Client: My nanobody covers a helix and neighbouring strands on glutaredoxin from Actinomycetes.

Target: MNTSQSSEASLETGVRPSPSVTLLVTTGCQYCEDALAELSARADLGELELEVVFVESAYGRTLQTTHRPGMFPLVLLEGQRFSVGRLPRRKLDRTLARRAAR

Starting nanobody: ELQLVESGGGLVQAGGSLTVSCAASGSIGRVIFEGWSRQAPGKERELVAEIRSNGNINYADTVKGRFTISRDNAKNTLYLQMNSLKPEDTAMYYCAAMVLPGDSRRAGSYWGQGTQVTVSG

Predicted starting complex, target first:
């Protein structure tokens, strides 16, 4: 009786819980602001869970050292490098669709 | 436009306590992240405390156990209670926020002008 439901569709259709997305940002970064707006809109729809990390945090510096992204923002999907720079919306759509179908 | 104004800094003896405040005013956006950073001369800016959008609170190891971040939603004010202060805590302290625009087309990150904390002894 302790089942927590994040989405009835996820439980009833075998759809996995929403994937975790990490967005590593810096100040003065238009691509970061664009990605934040897009990913936040998707998180509001339940398509993903968004964590925003500033590069100046300890975790942000760890991500920068680990992934060495050459540009911002860095986007991780389930902890794996998904993109750097401008968010590839079509790639994101296909990736989320494939995950939801599994 | 969101504006962040820090206050409450000052000179305090080592071992002392101080609370700094960050009052937010202006157009309301959705706050995704908020926190406190500090920068000492010649050092990189360091995020010392944060409240993430999921409600989780995180601290830098250098301040964990001594600093407490909190928010008063009614006053739209973020606080940092600093206890057991050390000379190495001397820095300019900035509050920071990332917000989504409500009707605005631009997300953004915001910093206040900072409040100086100086720990002597």

Consultant: Every structure and outcome here is computed, not measured. Numbering is sequential along each chain, and changes are always in the nanobody.

Client: What about tryptophan in place of Phe33, which lies in CDR1 against target Phe54?

Consultant: The modelled interaction holds steady, so we keep the original. The larger ring touches the same partner, apparently adding little.

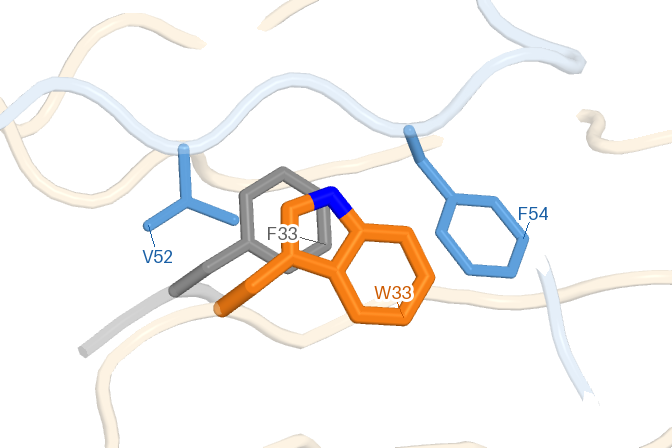
Tryptophan in place of Phe33 near target Val52 and Phe54, with the old side chain gray, the new orange and target residues blue. Here and below, any dashes link polar atoms that lie close in one sampled model; a bond that most other predictions lack is treated as absent in the text.

Client: Arg30 and CDR2's Arg52 form salt bridges with target Asp44 and Glu51. Suppose tyrosine in place of Arg30 and asparagine in place of Arg52?

Consultant: Expect a weaker binder. No reliable pose emerges, perhaps because neutral residues cannot maintain those bridges.

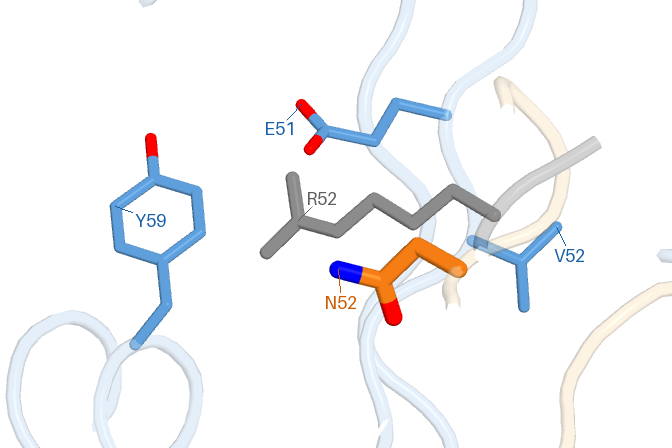
Asparagine in place of Arg52, near target Glu51.

Client: And asparagine in place of CDR3's Ala107, which touches target Glu33 and Leu36?

Consultant: The modelled interaction gets weaker, and placement is uncertain. A polar amide may suit that leucine poorly.

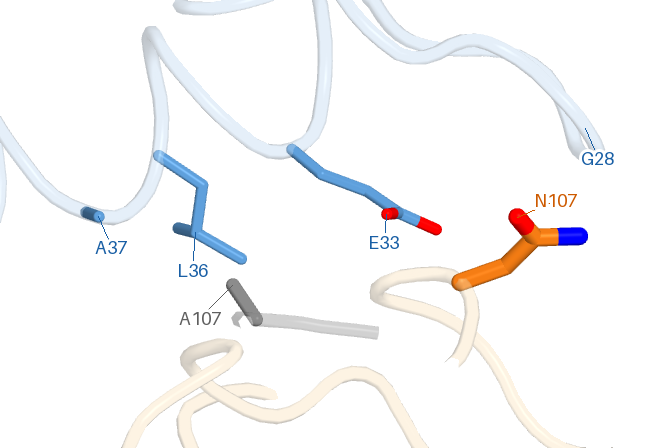
Asparagine in place of Ala107, overlaid on the earlier pose near target Glu33 and Leu36.

Client: Consider threonine in place of Val31, tyrosine in place of Ile32, tryptophan in place of Phe33 and valine in place of Leu100.

Consultant: Val31 has no steady partner; Ile32 touches target Val52, Phe33 target Phe54, and Leu100 the target helix. The modelled interaction gets much stronger, making this the working design. Tyr32 spans target Leu36, Ser40, Leu50 and Val52, while Trp33 adds target Val52. Val100 keeps only target Leu36, and Thr31 stays free. Tyrosine linking helix and strand plausibly helps, though its contribution isn't isolated.

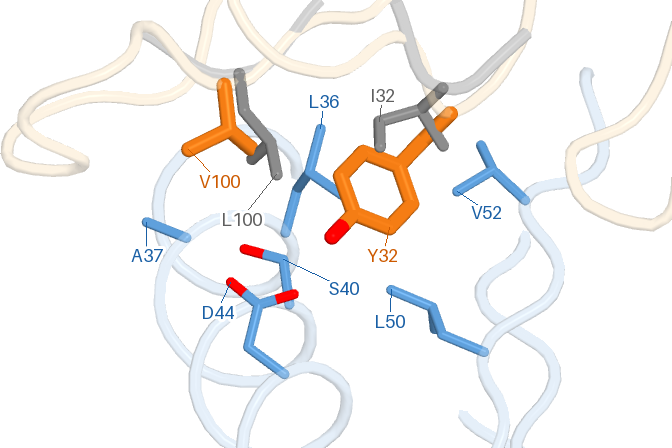
Tyrosine in place of Ile32 and valine in place of Leu100, near target Leu36 and Val52.

Client: How about phenylalanine in place of Ala107, now against target Glu33, Leu36 and Ala37?

Consultant: Predicted binding is about level, so alanine stays. The ring reaches target Cys32, but the pose shifts and CDR1 loses contacts, possibly cancelling the gain.

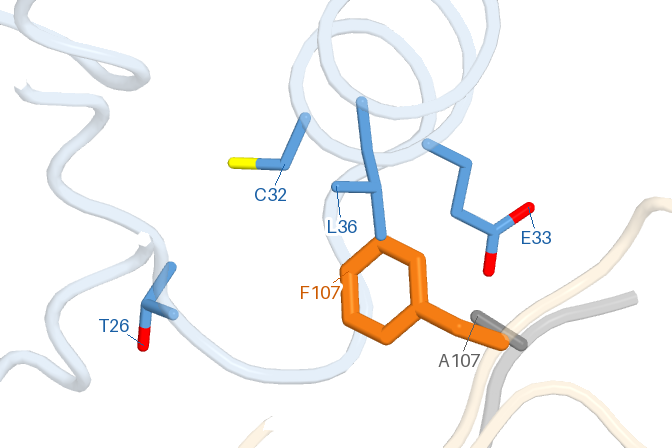
Phenylalanine in place of Ala107, in the new pose near target Cys32 and Leu36.

Client: Take tyrosine in place of Arg30, lysine in place of Arg52, isoleucine in place of Ala107 and arginine in place of Ser109, which hydrogen-bonds to target Glu33.

Consultant: That variant is expected to be a much weaker binder, with no dependable pose. Disturbing both salt bridges while crowding the helix may be responsible.

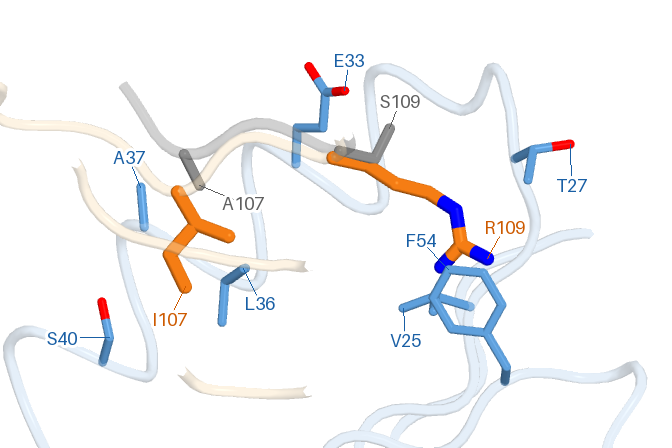
Isoleucine in place of Ala107 and arginine in place of Ser109, overlaid on the earlier pose near target Glu33.

Client: What of valine in place of Ser109, with phenylalanine in place of Pro101, which lacks steady target contact?

Consultant: The modelled interaction gets stronger, and both changes carry forward. Phe101 stays free, Val109 only grazes target Thr27 and Glu33, and framework Trp111 gains target Phe54. With hydrogen bonds and some packing lost, the contacts don't readily explain the improvement.

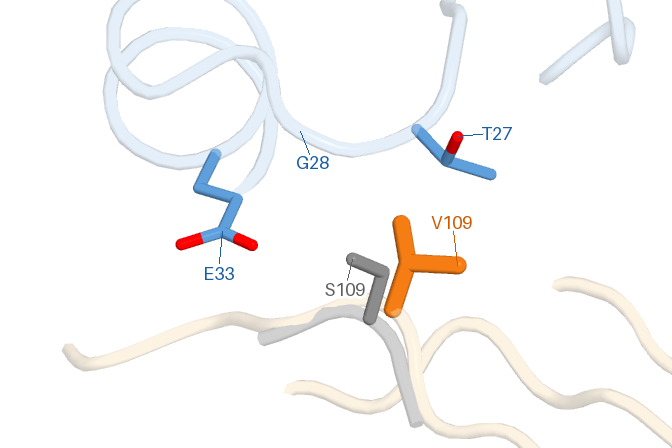
Valine in place of Ser109, near target Thr27 and Glu33.

Client: And phenylalanine in place of Tyr32, between helix and strand, with glycine in place of Arg105, which brushes target Ala37?

Consultant: A weaker binder is expected, though both positions keep their contacts. The missing hydroxyl or a floppier CDR3 could be the cause.

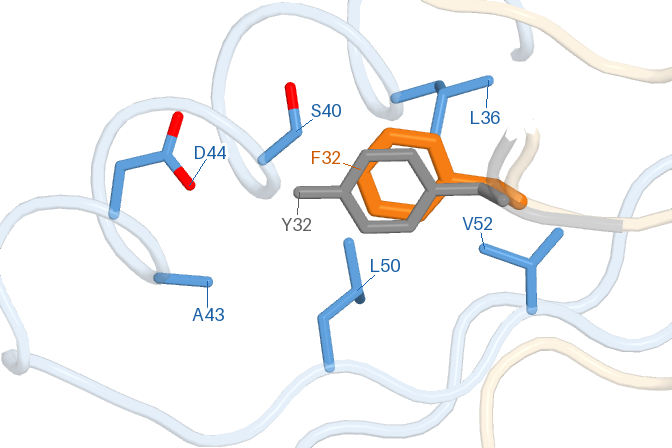
Phenylalanine in place of Tyr32, near target Ser40 and Leu50.

Client: CDR3's Met98 rests on target Val25 and Phe54. What does tryptophan in its place do?

Consultant: The modelled interaction gets stronger, so Trp98 joins the working design. It meets target Val25, Thr26, Cys32, Glu33 and Leu36; its broad ring probably fills the space between strand and helix better.

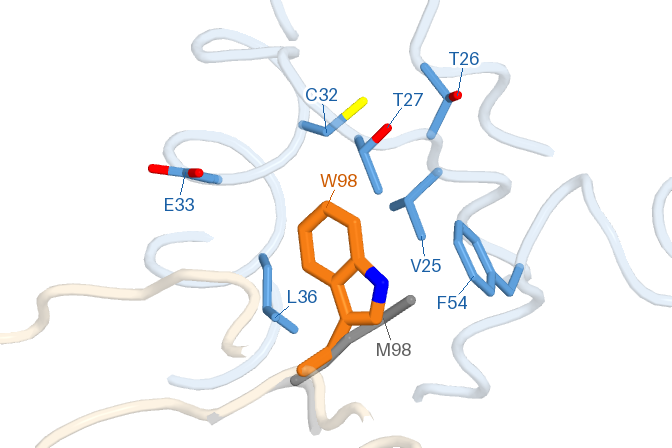
Tryptophan in place of Met98, near target Val25, Cys32 and Leu36.

Client: At those same sites, consider arginine in place of Tyr32, phenylalanine in place of Arg52, serine in place of Trp98 and leucine in place of Val109.

Consultant: The modelled interaction gets far weaker. Arg32 pairs with target Asp44 and Leu109 gains packing, but Phe52 and Ser98 scarcely reach the target. Losing aromatic packing and the bridge to target Glu51 likely outweighs those gains.

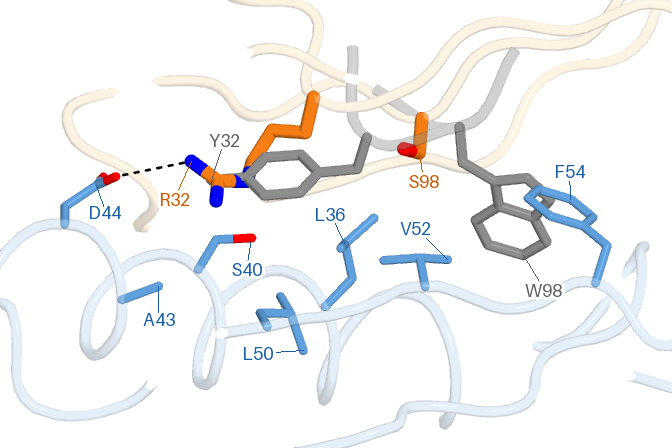
Arginine in place of Tyr32 and serine in place of Trp98, near target Leu36 and Asp44.

Client: Arg105 now shares target Asp44 with Arg30. Suppose serine in place of Arg30, methionine in place of Trp33, isoleucine in place of Val100 and tyrosine in place of Arg105?

Consultant: Expect a much weaker binder, sitting differently. Ser30 is unengaged, Met33 moves to target Ser57, Ile100 reaches the strand and Tyr105 lies along the helix. Removing both bridges to Asp44 may contribute.

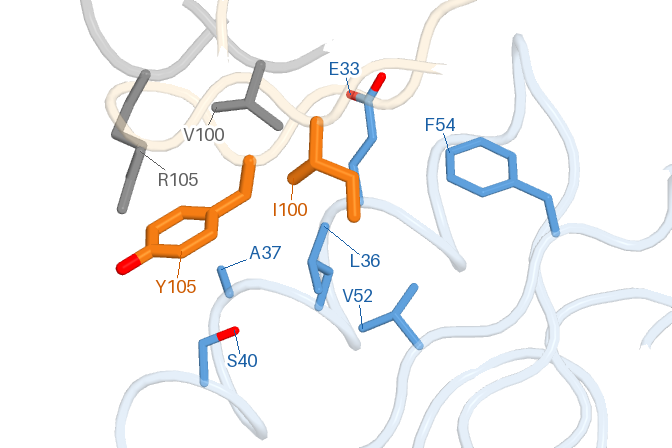
Tyrosine in place of Arg105 and isoleucine in place of Val100, in the new pose near target Leu36.

Client: Facing the helix, what about histidine in place of Val100, tyrosine in place of Arg105, and asparagine in place of both Ala107 and Gly108, the latter grazing target Glu33?

Consultant: The modelled interaction gets much weaker. His100 and Asn107 hydrogen-bond to target Glu33, but Tyr105 disengages and the pose shifts, costing CDR1 contacts. The new bonds seem poor compensation.

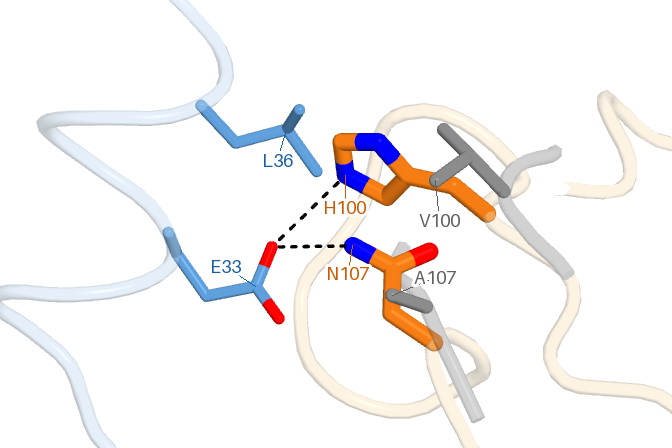
Histidine in place of Val100 and asparagine in place of Ala107, in the new pose near target Glu33 and Leu36.

Client: And tyrosine in place of Trp33, plus threonine in place of CDR2's Ser53, which hydrogen-bonds to target Leu50's backbone?

Consultant: This is expected to be a weaker binder. Tyr33 keeps tryptophan's partners, while Thr53 bonds to target Val52's backbone instead. The smaller ring or relocated bond may fit less well.

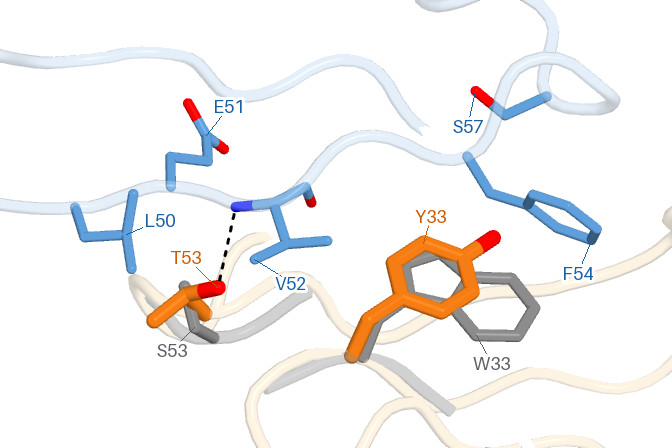
Threonine in place of Ser53 and tyrosine in place of Trp33, near target Leu50 and Val52.

Client: What about lysine in place of Arg30, opposite target Asp44?

Consultant: The modelled interaction is essentially unchanged, and arginine stays. Lysine preserves the salt bridge, suggesting that charge is what matters.

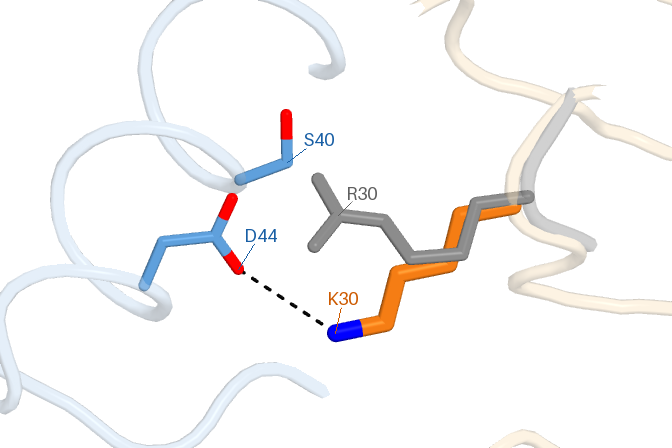
Lysine in place of Arg30, near target Asp44.

Client: Suppose arginine in place of Tyr32 and isoleucine in place of Gly108, both bordering the helix?

Consultant: A far weaker binder is predicted, without a trustworthy pose. Charge may suit tyrosine's largely hydrophobic site poorly, and isoleucine may strain the loop.

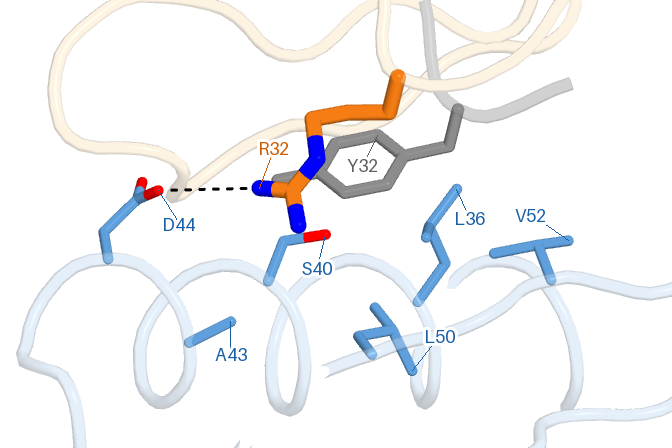
Arginine in place of Tyr32, near target Leu36 and Leu50.

Client: And along that helix, glutamine in place of Arg105 with phenylalanine in place of Ala107?

Consultant: The modelled interaction gets much weaker. Phe107 reaches target Val25 and Cys32, but the pose shifts, Gln105 makes little contact and both bridges to target Asp44 vanish. Phenylalanine is tolerated in the earlier variant, so lost charge or competition with Trp98 may matter.

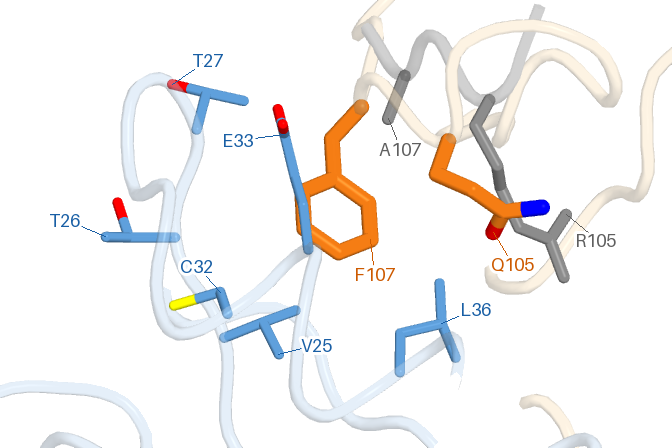
Phenylalanine in place of Ala107 and glutamine in place of Arg105, in the new pose near target Cys32 and Glu33.

Client: Consider asparagine in place of Arg30, valine in place of Trp33, leucine in place of Ser53 and arginine in place of Asn54, which skims target Glu51.

Consultant: It is expected to be a much weaker binder. Placement is unresolved, perhaps because a salt bridge, an aromatic ring and a hydrogen bond go together.

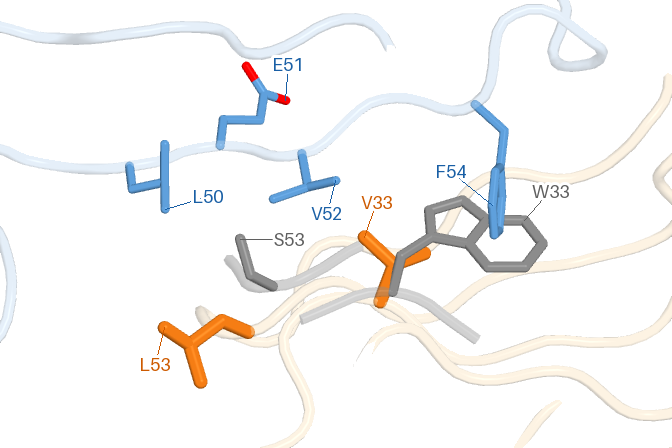
Valine in place of Trp33 and leucine in place of Ser53, near target Leu50 and Phe54.

Client: Which design comes out best?

Consultant: The working design with Thr31, Tyr32, Trp33, Trp98, Val100, Phe101 and Val109, expected to be a much stronger binder than the original: ELQLVESGGGLVQAGGSLTVSCAASGSIGRTYWEGWSRQAPGKERELVAEIRSNGNINYADTVKGRFTISRDNAKNTLYLQMNSLKPEDTAMYYCAAWVVFGDSRRAGVYWGQGTQVTVSG

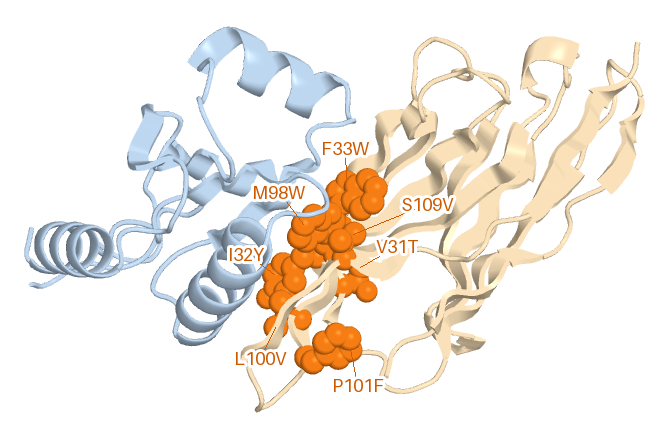
The final complex, target pale blue and binder pale orange, with changed side chains as orange spheres.

Client: So what does this target want?

Consultant: The predictions favor an aromatic core: binder Tyr32 and Trp98 spanning helix and strands around target Leu36, and Trp33 over target Val52 and Phe54. Around it, they favor positive side chains at binder positions 30 and 105 for target Asp44, and at 52 for target Glu51, with binder Ser53 bonding to the target backbone. Alanine suits position 107, where asparagine hurts and phenylalanine brings no gain. They disfavor stripping those charges, putting arginine or serine into the core, or crowding CDR3 against the helix, although these warnings rest mostly on combined changes.